# Nanobody substitutions against a bacterial HIT domain-containing protein

Target, a bacterial HIT domain-containing protein: MPSVYTRIINGELPGRIVYSDEDTVALLTIAPIRPGHTLVVPRVEIDRWIDLPDDVQSALWLAAAKVGRAIDKAFQPRRVAVIVGGLEVPHTHVHLVPIDNEKQITFAAADHDPDPAALDEAAERIRAALS

Starting nanobody, numbered sequentially along the chain: QVQLVESGGGLVQAEGSLRLSCLVSGDEFDAYSLGWYRQAPGKQREFVARITIGGSIEYADSVRGRFTISKDNSKKTLYLQMGSLQPEDTAVYYCRLLFVMAYWGQGTQVTVSS

Here is the predicted structure of the unmutated complex.
């Protein structure tokens, strides 16, 4: 019943968590479009982001901004892009993607065989930028 | 929770053909990619072919033109049609589902004799 994201948040499944507060968790994707591609996930399990209650909306987007600033500091991209699609998991998740051009705003650009060490390094850089 | 079961491996003569199947059980057949990897004796596991969530198909250079990847969503099955097999294709072939996590099958042995 719980989503894969809820199971990662609860420690049942592995994940590279970089941010956690009372309402929101952020973790690296294992299929990054670019180094530092991060998912921001509300702890409440609601499928569509437009259906989130207002207080959850506020908490989610403020956390996304905080994580986005950390990504910006860590990777110095031209932009931190935001993507919300979410058809694959019925649990709202916000993609934050460091980009240098708009052609990078596509899941077609995702790396399906990332080096685990590169993911670990990216997570550490974001964590350091948040402290 | 997600299980991947490969079948269709075996012993085949050079220039022969095999069709591998990978049955995905569990709730997640929707994936960032579904693919085949292989590991020959003494070598690291290497990419063979994948179908991505957007429908793109990618092949390793060593198999392009000889192997065809496909899937049947209704049967939750990924296929690898292998043609013009050579002894260098001898390996354990693994199915992988990449979603929020990577899931691997146990592998199926393909042996190509000269």
């Amino acid at each position: 019943m719980p989503s894969v994201y809820t199971r990662i948040i609860n420690g049942e499944l592995p994940g590279r968590i970089v941010y956690s507060d009372e309402d929101t968790v952020a973790l690296l994707t294992i299929a990054p479009i670019r180094p530092g591609h991060t998912l921001v996930v509300p702890r409440v399990e609601i499928d569509r982001w437009i259906d989130l209650p207002d207080d959850v909306q506020s908490a989610l987007w403020l956390a996304a901004a905080k994580v986005g600033r950390a990504i910006d500091k860590a990777f110095q991209p031209r932009r931190v892009a935001v993507i919300v699609g979410g058809l694959e998991v019925p649990h709202t998740h916000v993609h934050l993607v460091p980009i240098d051009n708009e052609k990078q705003i596509t899941f077609a650009a995702a790396d399906h065989d990332p080096d685990p060490a590169a993911l670990d390094e990216a997570a550490e850089r974001i964590r350091a930028a948040l402290s | 929770q997600v299980q991947l079961v490969e079948s269709g491996g075996g012993l085949v003569q050079a220039e022969g053909s095999l069709r591998l199947s990978c049955l995905v059980s569990g709730d997640e057949f929707d994936a960032y990619s579904l693919g085949w990897y292989r590991q020959a004796p003494g070598k690291q596991r290497e990419f063979v072919a994948r179908i991505t969530i957007g429908g793109s198909i990618e092949y390793a250079d060593s198999v392009r033109g000889r192997f065809t990847i496909s899937k049947d969503n209704s049967k939750k099955t990924l296929y690898l049609q292998m043609g013009s097999l050579q002894p260098e294709d001898t390996a354990v072939y693994y199915c992988r589902l990449l979603f929020v996590m990577a899931y691997w099958g146990q592998g199926t042995q393909v042996t190509v004799s000269s």

All structures and binding effects here are computed, and only experiments could confirm them.

## Trial 1: R96V

The starting nanobody is the first reference. Its CDR3 residue Arg96, here replaced by valine, forms a salt bridge with target Asp113 and a hydrogen bond to the backbone of target His112. Predicted affinity decreases sharply, and the model cannot place the variant reliably. Valine can make neither polar interaction, which probably explains the loss.

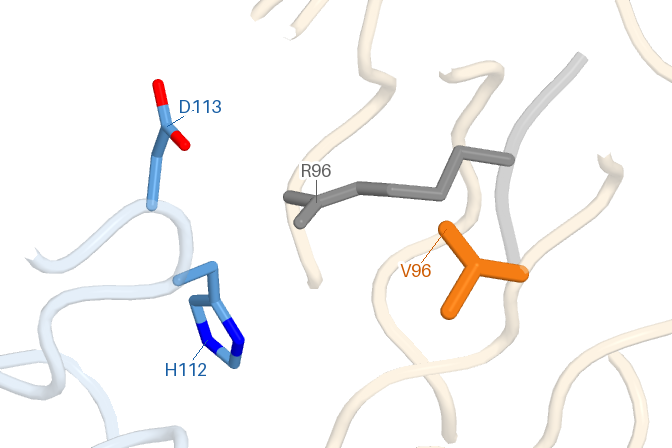
R96V beside target His112 and Asp113, with the old side chain gray, the new one orange and target residues blue. The close-ups each come from a single predicted structure, whose polar contacts are dashed; only those that persist from model to model count as bonds in the text.

## Trial 2: S33T+L98F+F99L

Binder Ser33, in CDR1, hydrogen-bonds to target His112. In CDR3, Leu98 rests against target Ile30 and His112, and Phe99 against Glu88 and Val89. The combination comes out behind in the prediction, with an uncertain binding mode. Each substitution keeps the general chemistry but alters shape, so fit may matter, though none can be blamed individually.

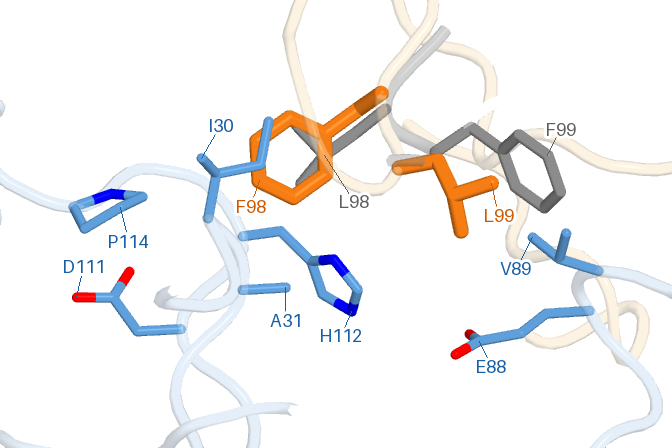
L98F and F99L near target Ile30, Glu88, Val89 and His112.

## Trial 3: S33D+F99V+M101G

Binder Ser33 and Phe99 change again, now with CDR3 Met101, which lies against target Leu13 and Pro14. This set is expected to hurt badly, and no dependable complex emerges. Lost nonpolar surface could be responsible, as could a new negative charge close to target Asp113.

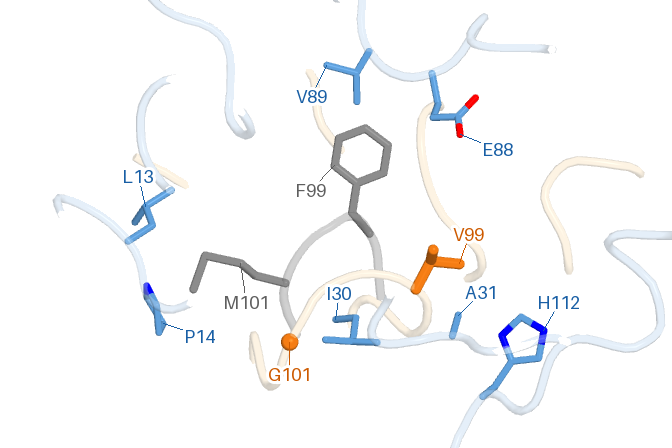
F99V and M101G overlaid on the reference pose, with target Leu13, Pro14, Glu88 and Val89.

## Trial 4: Y32D

In CDR1, binder Tyr32 contacts target Ala31 and Glu88. With aspartate there, predicted affinity decreases and the placement becomes doubtful. Losing the broad ring probably costs packing, and the carboxylate may repel Glu88.

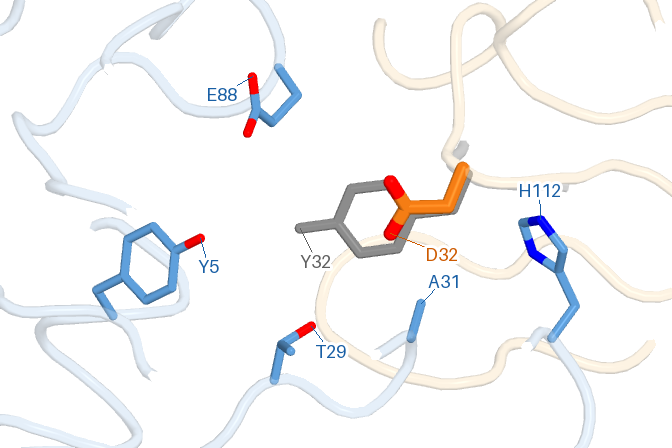
Y32D with target Thr29, Ala31, Glu88 and His112.

## Trial 5: V100M

Binder Val100, in CDR3, sits against target Val4 and Tyr5. Methionine comes out behind in the prediction, without a well-defined pose. Both side chains are hydrophobic, so this patch may prefer a compact, branched shape to a long, flexible one.

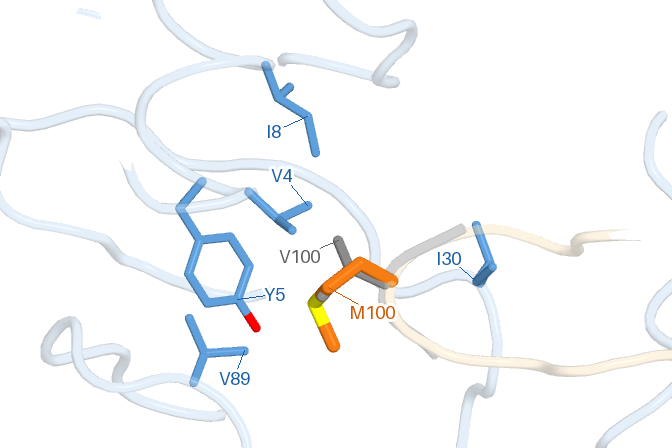
V100M overlaid on the reference pose, near target Val4, Tyr5 and Ile8.

## Trial 6: T52I

Binder Thr52, in CDR2, touches target His112. Isoleucine increases predicted affinity, and this variant becomes the reference.

Ile52 still meets His112, plausibly offering its ring more nonpolar surface. The whole nanobody also shifts: its Tyr32 trades target Glu88 for His112, its Phe99 and Val100 reach target Leu13, and its Ser33 loses contact with His112 in this model. The gain may therefore owe as much to repositioning as to local packing.

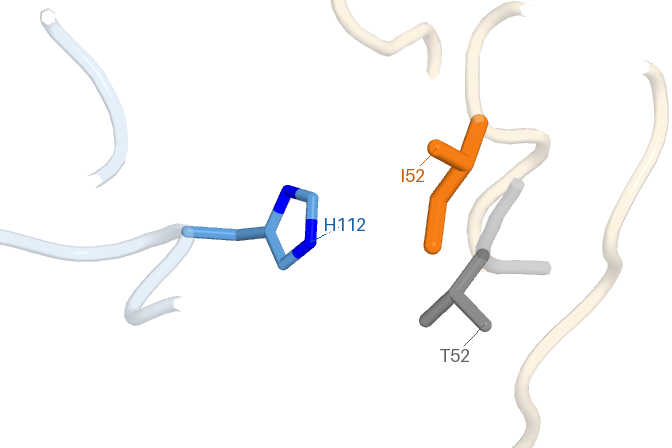
T52I next to target His112.

## Trial 7: R50S

CDR2 residue Arg50 lies along target His112 and forms a salt bridge with Asp113. Shortening it to serine is expected to hurt greatly, and leaves the docking uncertain. Serine lacks both the reach and the charge. Together with trial 1, this suggests that Asp113 needs both binder arginines.

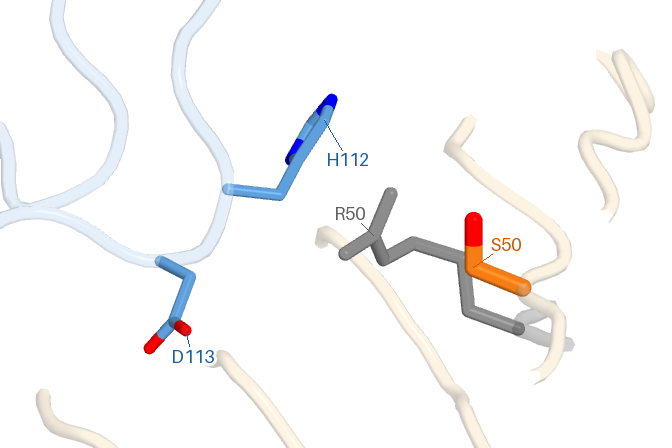
R50S with target His112 and Asp113.

## Trial 8: M101E

In the current reference, binder Met101 has no consistent contact with the target. Glutamate leaves predicted affinity about the same, so the reference is kept. Glu101 only grazes target Pro14 and Ile30, while binder Tyr32 moves from target His112 to Ile30. A position this peripheral can probably leave a charge exposed to water.

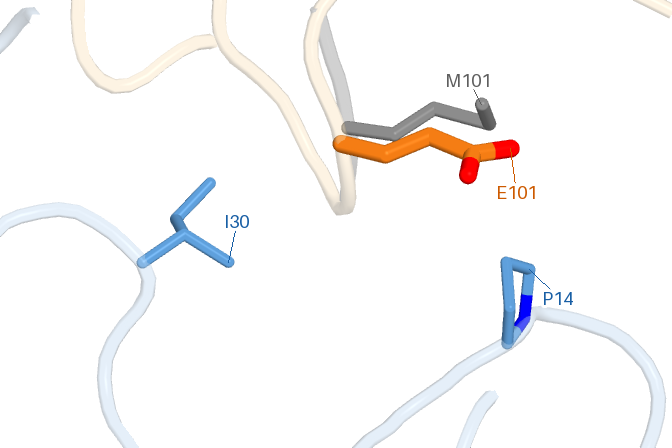
M101E near target Pro14 and Ile30.

## Trial 9: Y32S+R50E+I53H

Binder Tyr32 now contacts target Ala31 and His112, Arg50 pairs with target Asp113, and CDR2 Ile53 touches target Glu88. The triple variant falls far behind in the prediction and has no reliable placement. Reversing the charge that faces Asp113 is a likely cause, consistent with R50S, but the other substitutions may contribute.

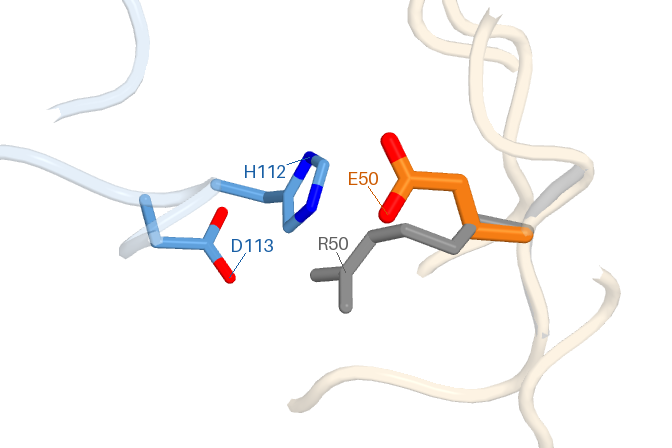
R50E overlaid on the reference pose, beside target His112 and Asp113.

## Trial 10: F29S+I53R+M101E

Neither binder Phe29, in CDR1, nor Met101 holds a lasting target contact, while Ile53 rests on target Glu88. Together these substitutions come out ahead in the prediction, and all three enter the reference.

Ser29 remains off the interface, Glu101 meets target Pro14, and Arg53 lies against Glu88, a complementary charge, although no salt bridge is modelled. Binder Asp30 gains contact with target Val4 and Val89, and binder Tyr32 leaves target His112 and hydrogen-bonds to Thr29. Since M101E alone was neutral, the benefit may come from favorable electrostatics at Arg53, a resettled CDR1, or the combination.

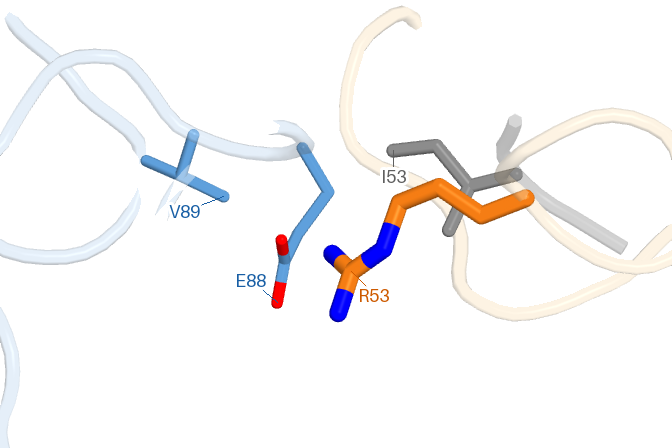
I53R with target Glu88 and Val89.

## Trial 11: S33G

In this reference, binder Ser33 again touches and hydrogen-bonds to target His112. Predicted affinity drops steeply with glycine, and the model finds no convincing arrangement. Removing the side chain eliminates a small polar partner for His112 and may also loosen the backbone.

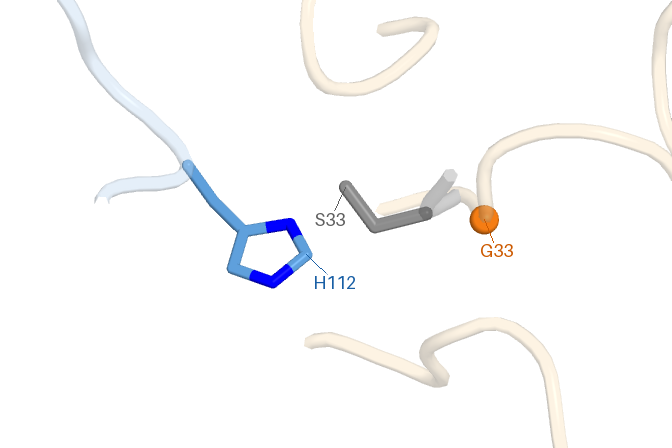
S33G overlaid on the reference pose, next to target His112.

## Trial 12: D30G+S33R+F99M

Binder Asp30 lies against target Val4 and Val89, Ser33 bonds to target His112, and Phe99 now covers target Val4 and Leu13. Changing all three is expected to hurt severely, with the pose left unresolved. Arginine may be too bulky for the serine's place, but this trial cannot separate the three effects.

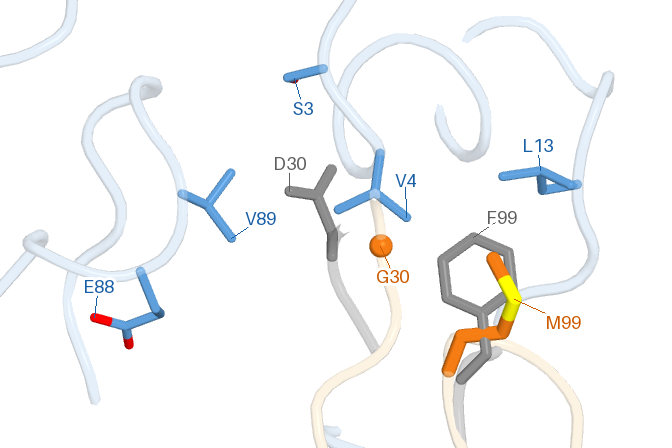
D30G and F99M overlaid on the reference pose, with target Val4, Leu13 and Val89.

## Trial 13: D30G

Here only binder Asp30, the CDR1 residue against target Val4 and Val89, is replaced. The substitution is expected to help and is carried into the reference.

Gly30 just brushes the two valines. The gain plausibly comes from removing a charge from a nonpolar patch near acidic target Glu88, or from added backbone freedom. It also points to S33R, F99M or both as the trouble in trial 12.

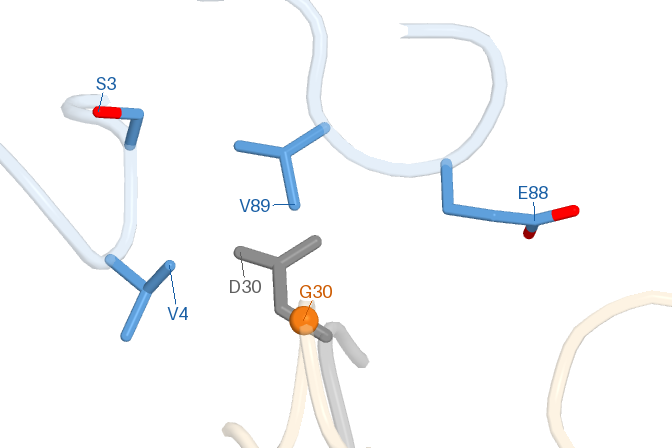
D30G near target Val4, Glu88 and Val89.

## Trial 14: S33H

Histidine replaces binder Ser33, the hydrogen-bond partner of target His112. The variant comes out far behind in the prediction. His33 still touches and hydrogen-bonds to His112, so the contacts do not explain the loss. Given the glycine result, one interpretation is that the site needs a side chain that is both polar and small.

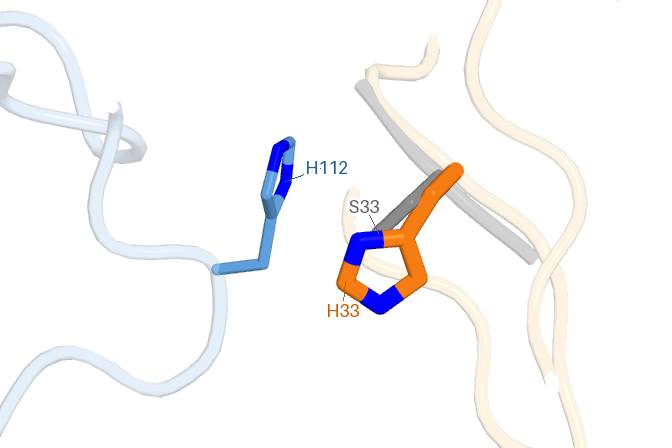
S33H beside target His112.

## Trial 15: L98G+F99L+E101Y

In CDR3, Leu98 contacts target Ile30 and His112, Phe99 contacts Val4 and Leu13, and Glu101 skims Pro14 and Ile30. Predicted affinity decreases greatly for this trio, and the binding mode is unclear. Shrinking two neighboring hydrophobic side chains probably removes packing, although the tyrosine's effect is not isolated.

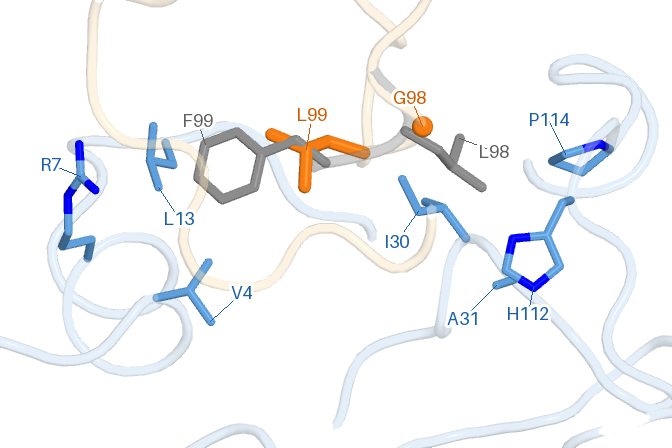
L98G and F99L overlaid on the reference pose, with target Val4, Leu13, Ile30 and His112.

## Trial 16: F99M

Binder Phe99, against target Val4 and Leu13, now changes on its own. Methionine is expected to hurt considerably. It loses both contacts and makes only a glancing one with target Ile30. A rigid aromatic ring seems to span this patch better than a flexible chain, which also fits the losses in combinations containing leucine or valine here.

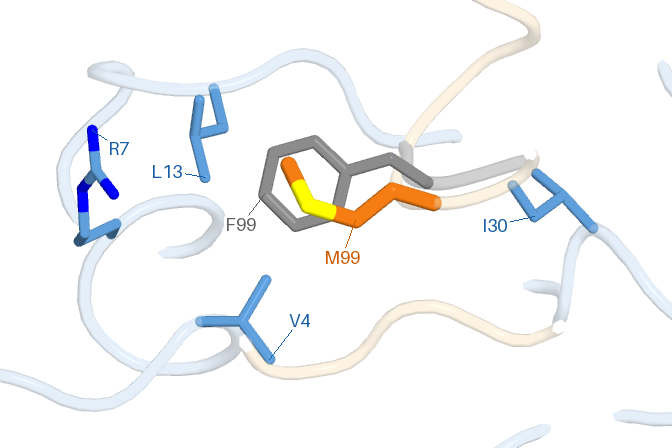
F99M among target Val4, Arg7, Leu13 and Ile30.

## Trial 17: D27Q

Binder Asp27, in CDR1, forms a salt bridge with target Arg7. With glutamine, predicted affinity is essentially unchanged, and the reference retains aspartate. Gln27 makes only faint contact with target Met1 and Arg7. The lost bridge apparently adds little, perhaps because water competes for these charges.

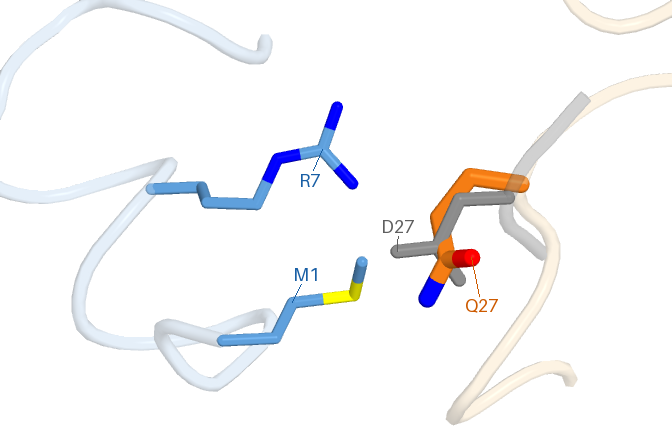
D27Q near target Met1 and Arg7.

## Trial 18: L98K

Lysine replaces binder Leu98, which nestles against target Ile30 and His112. The prediction puts it far behind, with no trustworthy pose. Lysine likely brings an unpaired charge into a spot suited to nonpolar packing, close to the binder's own Arg96.

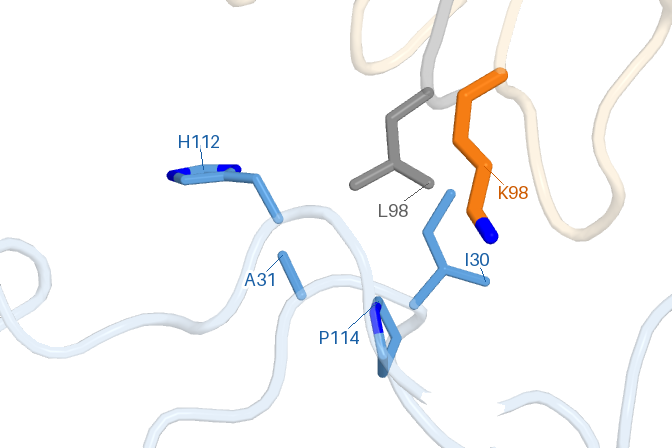
L98K with target Ile30, Ala31, His112 and Pro114.

## The final design

The best design is the reference from trial 13, carrying F29S+D30G+T52I+I53R+M101E. Its predicted affinity is far higher than the starting nanobody's, and its interface is modelled with confidence.

Final sequence: QVQLVESGGGLVQAEGSLRLSCLVSGDESGAYSLGWYRQAPGKQREFVARIIRGGSIEYADSVRGRFTISKDNSKKTLYLQMGSLQPEDTAVYYCRLLFVEAYWGQGTQVTVSS

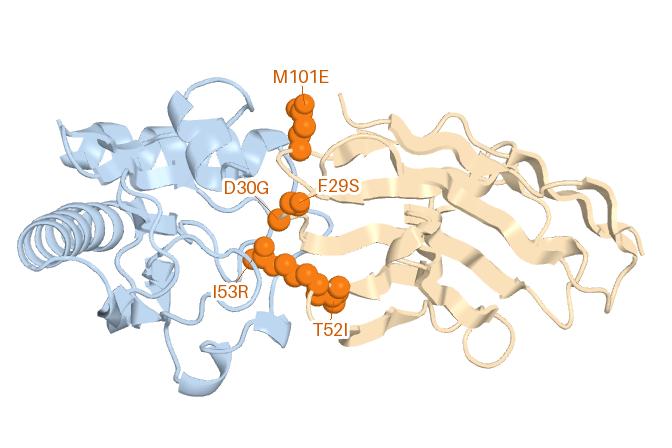
The final complex, with the target pale blue, the binder pale orange and side chains that differ from the start as orange spheres.

## What this target wants from a binder

The predictions favor an interface centered on target His112 and Asp113. Binder Arg50 and Arg96 supply long, positive side chains for Asp113, which also hydrogen-bonds to framework Tyr37, a position never varied. Around His112, the preferred binder residues are a small, polar Ser33 and hydrophobic Ile52 and Leu98, the last also covering target Ile30.

A second, nonpolar area favors specific shapes: the binder's aromatic Phe99 against target Val4 and Leu13, and its compact Val100 against Ile8, Leu13 and Pro14. Binder Tyr32 adds packing on target Ile30 and Ala31 and a hydrogen bond to Thr29.

At the margins, glycine is favored over aspartate at binder position 30. Binder Arg53 plausibly suits target Glu88, though it was never tested alone, and binder positions 27 and 101 tolerate the polar substitutions tried singly.

The predictions argue against removing either arginine that pairs with Asp113, enlarging or stripping the Ser33 side chain, putting aspartate at binder position 32 or lysine at 98, and using methionine at 99 or 100.